The binder covered one face of a β-sheet in its target, the UPF0237 protein HMPREF1085_01304. This surface was largely hydrophobic, with polar and charged side chains among and around the nonpolar ones. The binder was a helical miniprotein of 87 residues. All structures and binding outcomes here were predicted by computation, and none was measured in an assay.

Target sequence: MNKAIITVVGKDRVGIIAGVCTYLAENQINILDITQTIVKGFFNMMMVVDVENITKSFGEVAQELEQVGEEIGVSVKIQREEIFLKMHRI

Starting binder: SHFSLPIMAYPVGVLKDLVFEIIGENPAVKRLFEELDEVLERGGPGVRENFRRVAQEIIEELRRQGEDDVAEMMRKNFGFIDRLWDR

Predicted starting complex, target first:
Amino acid sequence: MNKAIITVVGKDRVGIIAGVCTYLAENQINILDITQTIVKGFFNMMMVVDVENITKSFGEVAQELEQVGEEIGVSVKIQREEIFLKMHRI
Amino acid sequence: SHFSLPIMAYPVGVLKDLVFEIIGENPAVKRLFEELDEVLERGGPGVRENFRRVAQEIIEELRRQGEDDVAEMMRKNFGFIDRLWDR
Repeated sequence: MNKAIITVVGKDRVGIIAGVCTYLAENQINILDITQTIVKGFFNMMMVVDVENITKSFGEVAQELEQVGEEIGVSVKIQREEIFLKMHRI
Repeated sequence: SHFSLPIMAYPVGVLKDLVFEIIGENPAVKRLFEELDEVLERGGPGVRENFRRVAQEIIEELRRQGEDDVAEMMRKNFGFIDRLWDR
């Protein structure tokens, strides 16, 4: 399983979820888990996604997601889950 | 160190920046986020337990300051991050 974490934050507005999820669908990126809230007009969302089936580099996906974020007016970041989990063993 | 930021920063650093965007500068909360960064940077055995402890301290400090909605936001997001260790 090839997983990544997407983090979306910024001022709330129409189209945030739609813009991000359209990109994911177009690039064969499956969503495995989501958390999302709005506090004082600020949107935040984190997702675990499966990037096993992407046909371009992970770096290119990261750049394109940032561009989707820029068009909408929010920050969109993606990081491989392995990098986060390397910090630990339970 | 800010040069080690990329590995630790994406979910936790983004959340930290969001909190300060919402509530402004806050030395007590900032120190707790610095402690959380150190926990994640150190890693190793017990990282999940140490993450939970400091995460709860952040939530409690936000509540103590009357930022209940931000505290609830952080409870949800820290819970999501904690679930990463279940995989």

At the start, the binder's first helix lay against target Thr7, Val9, Phe42, Lys77 and Gln79. Its fourth helix crossed the strands bearing target Thr35, Val39, Asn44 and Met46, with salt bridges to target Lys40 at one end and Asp33 at the other. Each design was built on the running best and compared with it.

## Design 1: Y10S

Y10S rendered the binder stickier toward the target in the prediction. Tyr10, in the binder's first helix, had rested against target Lys77 and Gln79, whereas serine only grazed Gln79. Elsewhere, binder Pro11 gained contact with target Ile5, and binder Leu40 formed a backbone hydrogen bond with target His88. Removing the bulky ring may have let the binder settle closer. This design became the running best.

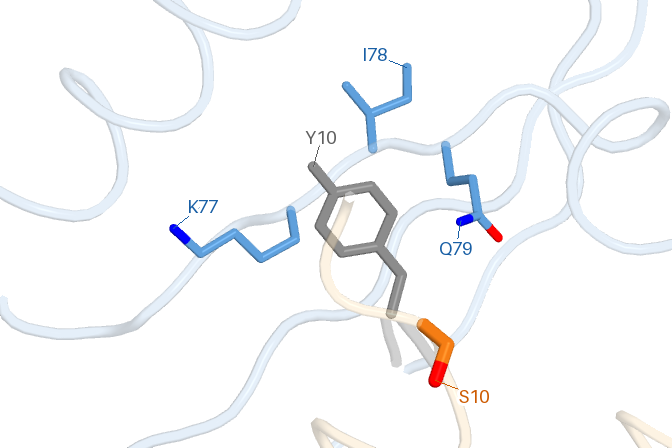
Y10S, with the old side chain in gray, the new one in orange, and target Lys77, Ile78 and Gln79 in blue. The close-ups each come from a single predicted structure, whose polar contacts are dashed; the text follows the consensus of the predictions, so the two can differ.

## Design 2: I22F+L40M

As a result of I22F+L40M, predicted affinity decreased. In the first helix, Phe22 kept isoleucine's contacts with target Lys40 and Phe42 and added Val39. In the second, Met40 retained target His88 and added Phe84. However, binder Glu21, Met73 and Asn77 lost their packing against target Phe42, Asn44 and Met46, respectively. The new side chains may have gained contacts at the expense of the wider fit. Neither swap was kept.

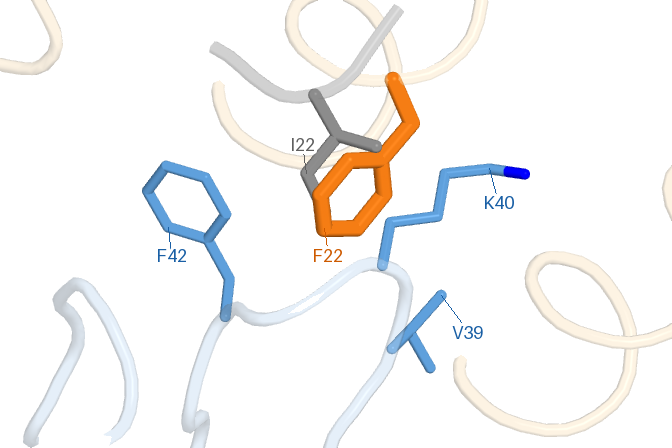
I22F with target Val39, Lys40 and Phe42.

## Design 3: N77D+F80A

According to the structural model, N77D+F80A decreased binding to the target. Both positions lay in the fourth helix. Asp77 preserved the hydrogen bond to target Asn44 but no longer leaned on Met46. Binder Phe80 had spread across target Asp33 to Thr35 and Met46 to Val48, while alanine scarcely reached Thr35 and Met46. Uncovering that patch was a plausible cost, although the swaps were not tested separately. Both were dropped.

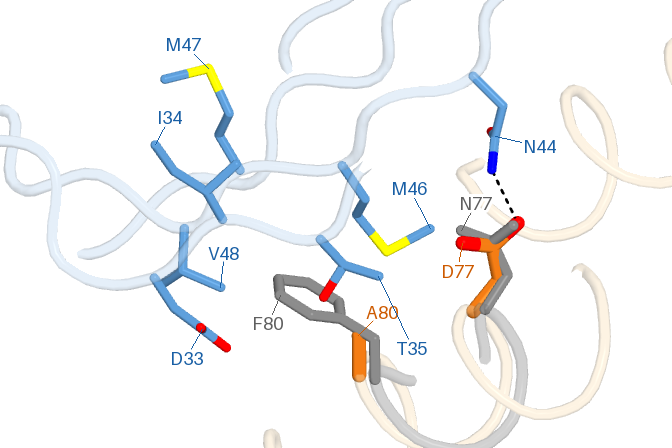
N77D+F80A with target Asp33, Ile34, Thr35, Asn44, Met46, Met47 and Val48.

## Design 4: D69I+N77T

D69I+N77T made the modelled binder less sticky toward the target. In the fourth helix, Ile69 still touched target Val39 but could not replace aspartate's salt bridge to target Lys40. Thr77 reproduced asparagine's contacts with target Asn44 and Met46. The missing charge therefore seemed the likelier cause, though the pair could not prove it. The running best stayed unchanged.

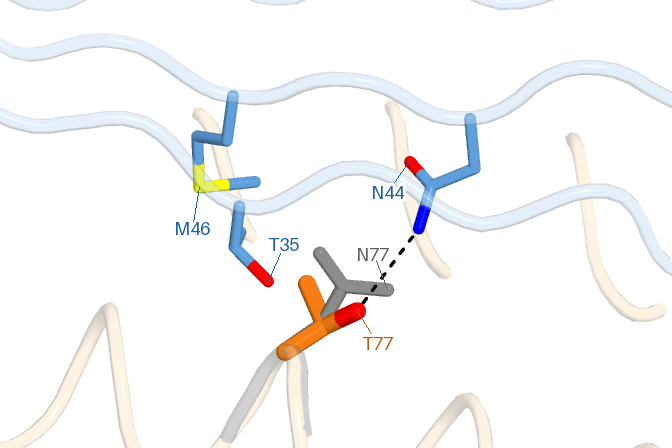
N77T with target Thr35, Asn44 and Met46.

## Design 5: E41R

With E41R, computed affinity roughly held. Glu41, in the second helix, had only brushed target Met87 and His88, and arginine brushed His88 alone. The position was probably too peripheral for a charge reversal to matter. The swap was not kept.

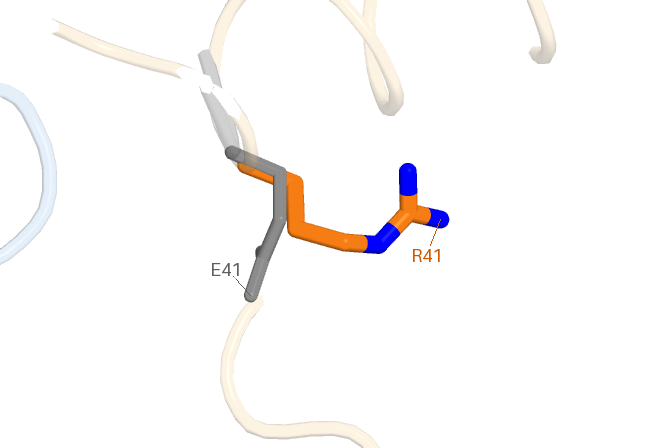
E41R, with no target residue close enough to be drawn.

## Design 6: M8R

In the model, M8R left binding to the target essentially unaffected. Met8, in the first helix, had touched target Met87 in the starting complex but had no stable partner in the running best. Arginine found none either. Binder Val14 gained contact with target Lys77, while binder Leu40 lost its hydrogen bond to target His88. Methionine stayed.

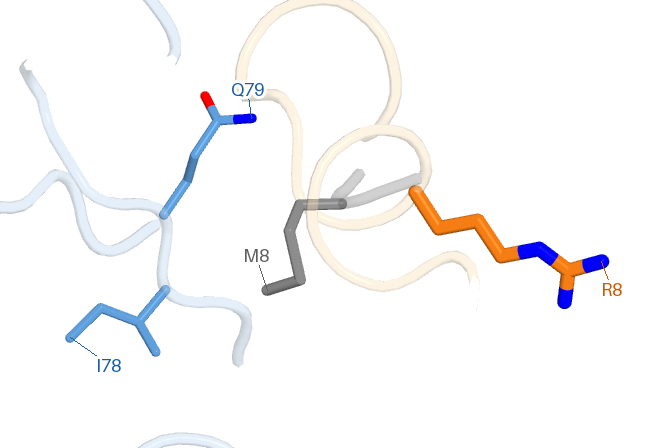
M8R with target Ile78 and Gln79.

## Design 7: K16R+L40V

K16R+L40V was predicted to make the binder stickier. Position 16, in the first helix, made no lasting target contact before or after. In the second helix, Val40 gave up leucine's packing and backbone hydrogen bond with target His88 and lay against target Phe84. Binder Val12 also met that ring, and binder Leu84 reached target Leu85. This hydrophobic cluster may explain the gain, but neither swap was isolated. Both entered the running best.

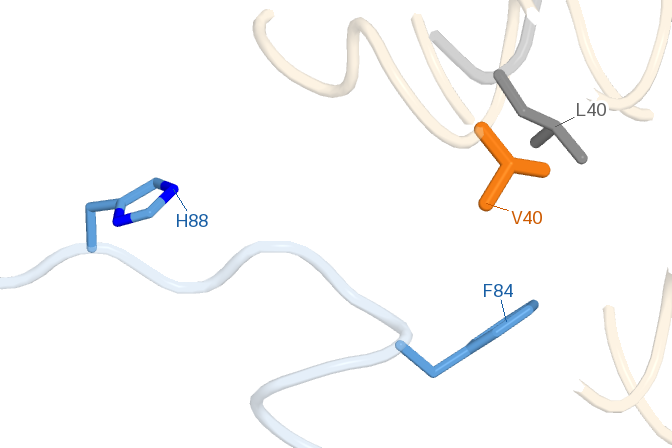
L40V with target Phe84 and His88.

## Design 8: V70L

Following V70L, predicted affinity fell. Val70, in the fourth helix, had skimmed target Val39 and Lys40, and leucine skimmed only Val39. Neighboring binder Asp69 lost its salt bridge to target Lys40, and binder Asn77 came off target Met46. The longer side chain may have disturbed how the helix sat, outweighing new contacts from binder Pro11 and Pro45 to target Met46 and Ile90. Valine was retained.

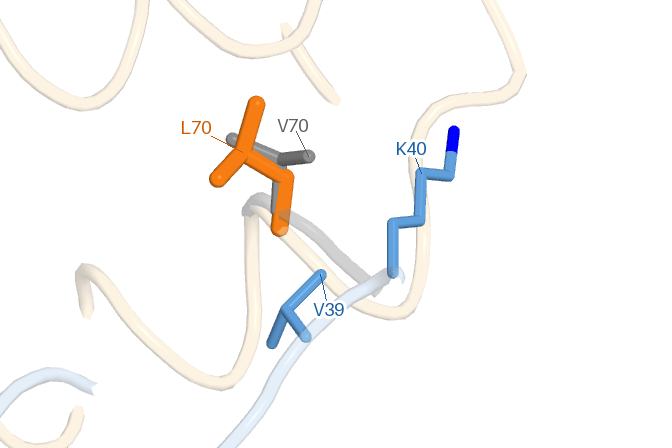
V70L with target Val39 and Lys40.

## Design 9: E21M

According to the model, E21M left binding about the same. Methionine rested on target Phe42 from the first helix, as glutamate had, while binder Leu18 lost contact with that ring. A more hydrophobic side chain apparently offered no net benefit, and the swap was set aside.

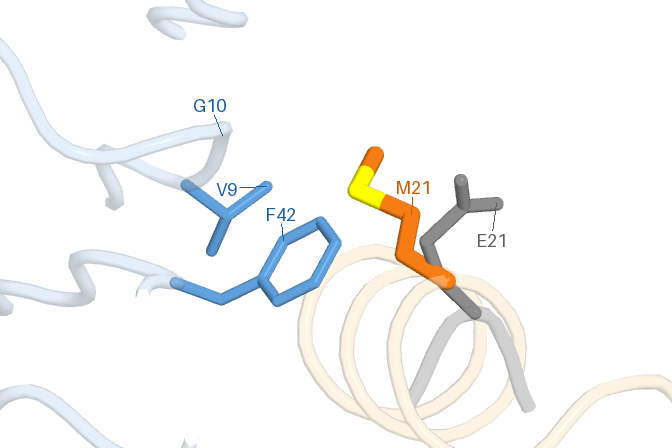
E21M with target Val9, Gly10 and Phe42.

## Design 10: A9L

A9L left the modelled binder about as sticky as before. Ala9, in the first helix, had made glancing contact with target Lys77. Leucine made no consistent target contact, so its extra hydrophobic surface presumably went unused. Alanine stayed.

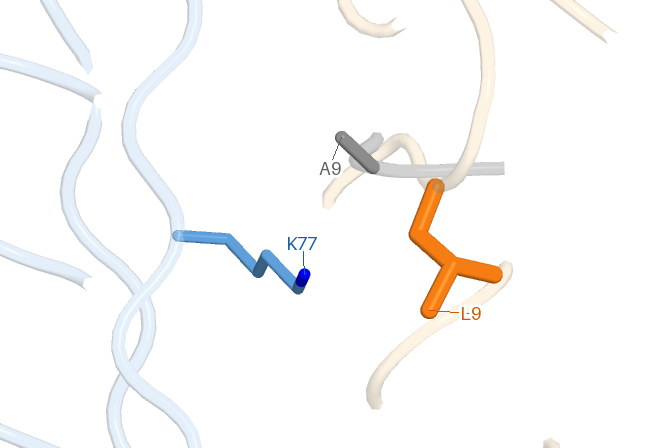
A9L with target Lys77.

## Design 11: L15V+W85D

As a result of L15V+W85D, predicted affinity dropped sharply. Position 15, in the first helix, only grazed target Met46 with either side chain. In the fourth helix, Trp85 had lain against target Leu85, whereas aspartate touched and hydrogen-bonded to target His88. Binder Val12 and Val40 lost target Phe84, and binder Leu84 lost target Leu85. A polar contact seemed a poor exchange for this hydrophobic cluster, although the pair left each swap's share uncertain. Both were discarded.

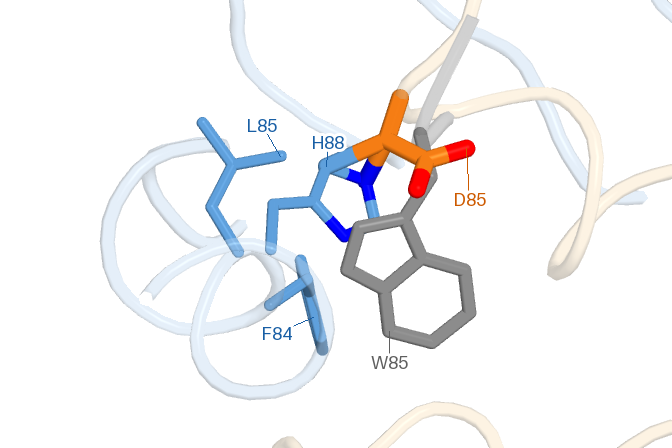
W85D with target Phe84, Leu85 and His88.

## Design 12: N77A

The model showed binding largely unaffected by N77A. Alanine gave up the fourth helix's hydrogen bond to target Asn44 and only lightly touched Asn44 and Met46, while binder Met73 gained target Ile38. The hydrogen bond thus appeared dispensable. The swap was not carried forward.

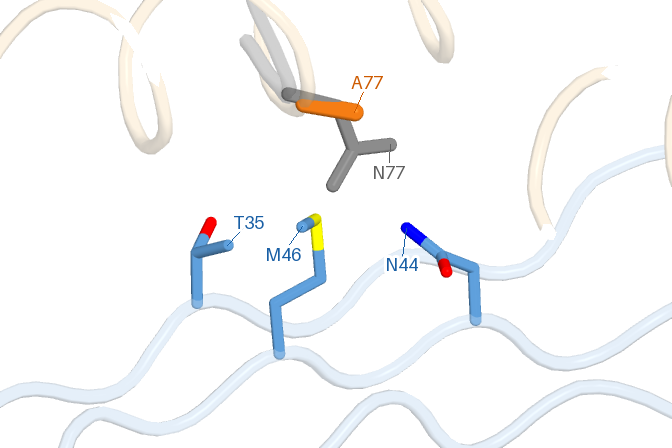
N77A with target Thr35, Asn44 and Met46.

## Design 13: D69W

D69W rendered the binder less sticky in the prediction. Tryptophan lost aspartate's salt bridge to target Lys40 and, despite its size, hardly reached target Val39. Together with design 4, this suggested that charge mattered more than hydrophobic bulk at this end of the fourth helix. Aspartate was retained.

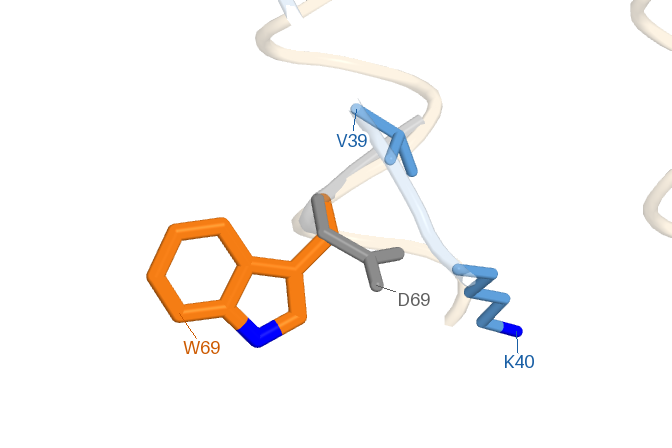
D69W with target Val39 and Lys40.

## Design 14: W85F

With W85F, computed affinity decreased. The smaller ring lay against target His88 instead of Leu85. Binder Val40 also moved onto target His88, and the contacts of binder Val12, Val40 and Leu84 with target Phe84 and Leu85 disappeared, as in design 11. Tryptophan probably supported that cluster in a way that aromatic character alone could not. It stayed in the running best.

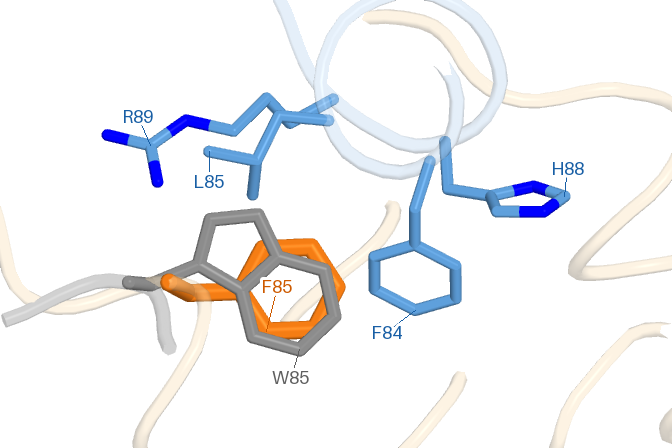
W85F with target Phe84, Leu85, His88 and Arg89.

## Design 15: P11L

According to the structural model, P11L increased binding to the target. Pro11, in the first helix, had touched target Ile5 and Phe84. Leucine kept Ile5 and exchanged Phe84 for Met46, and the binder shifted on the target. Binder Phe3 settled onto target Lys3, Ala4 and Ile5, while binder Val12 left target Phe84 and binder Val14 left target Thr7 and Val9. Leucine reaches farther than proline and restores a backbone hydrogen-bond donor, either of which may have favored the new placement. This design became the running best.

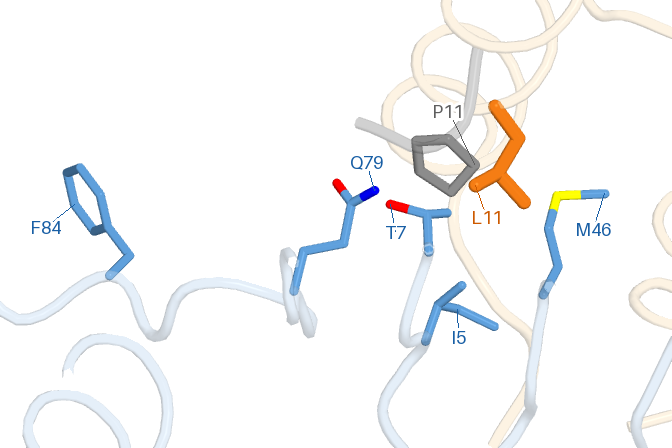
P11L with target Ile5, Thr7, Met46, Gln79 and Phe84.

## Design 16: L15V

L15V made the modelled binder neither noticeably more nor less sticky. Leu15 now rested on target Met46, and valine did too, although binder Leu11 lost that contact and binder Met73 lost target Thr37. This tolerance pointed toward W85D as the main liability in design 11, with the caveat that the binder had since shifted. The swap was not kept.

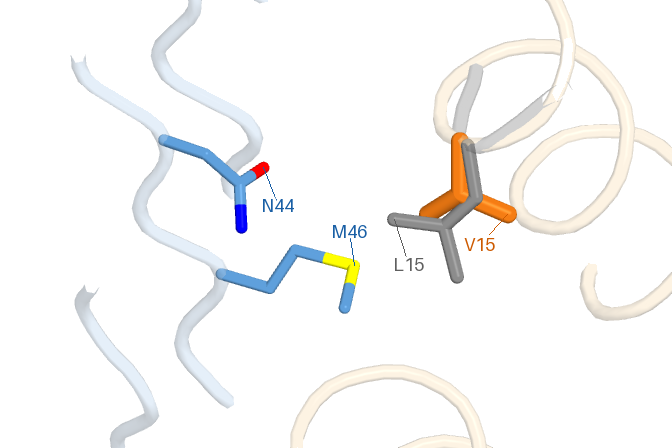
L15V with target Asn44 and Met46.

## Design 17: N77Q

After N77Q, predicted affinity held about level. The longer amide hydrogen-bonded to target Thr35 instead of Asn44 and lay against both, as well as Met46. Binder Lys76 lost contact with target Thr37. The exchange of partners appeared roughly even, and asparagine stayed.

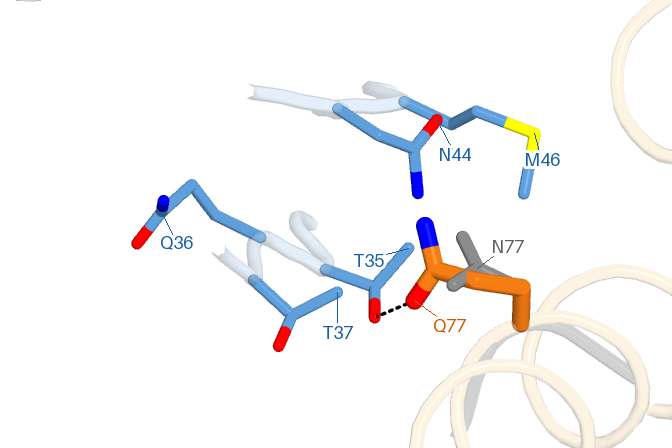
N77Q with target Thr35, Gln36, Thr37, Asn44 and Met46.

## The final binder

The overall best was design 15, which carried Y10S+P11L+K16R+L40V. It was predicted to bind far better than the starting binder, and its interface was modelled with confidence.

Final binder: SHFSLPIMASLVGVLRDLVFEIIGENPAVKRLFEELDEVVERGGPGVRENFRRVAQEIIEELRRQGEDDVAEMMRKNFGFIDRLWDR

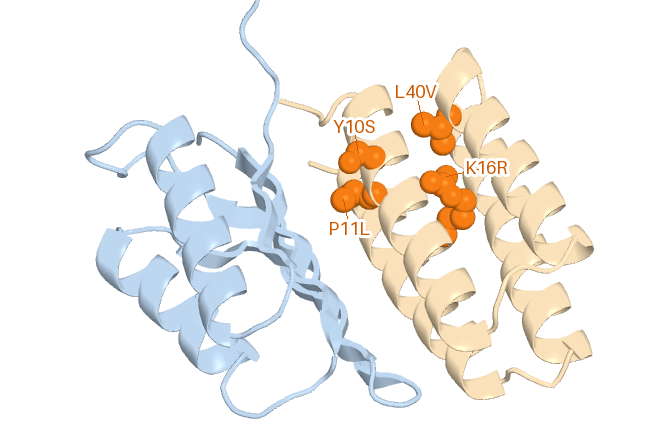
The whole final complex, with the target in pale blue, the binder in pale orange and the side chains that differ from the start as orange spheres.

The predictions favored hydrophobic coverage of the target's sheet. Binder Phe3, Leu11, Leu15, Phe80 and Leu84 covered the patch around target Ile5, Met46 and Val48, while binder Leu18, Ile22 and Met73 covered the region of target Val39 and Phe42. Complementary charges flanked this core, with binder Glu67 and Asp69 meeting target Lys40, and binder Arg83 and Arg87 meeting target Asp33.

On the binder, the models preferred a small polar residue at position 10, where serine ended up hydrogen-bonded to target Gln79, along with leucine over proline at 11, an acid at 69 and tryptophan at 85. Compact valine at 40 and an aromatic ring at 80 were also favored, though only on evidence from paired swaps. Position 77 tolerated alanine or glutamine, and single swaps at 8, 9, 15, 21 and 41 changed little. The predictions argued against removing the charge at 69, enlarging the neighboring valine to leucine, or replacing the tryptophan at 85 with a smaller or charged side chain.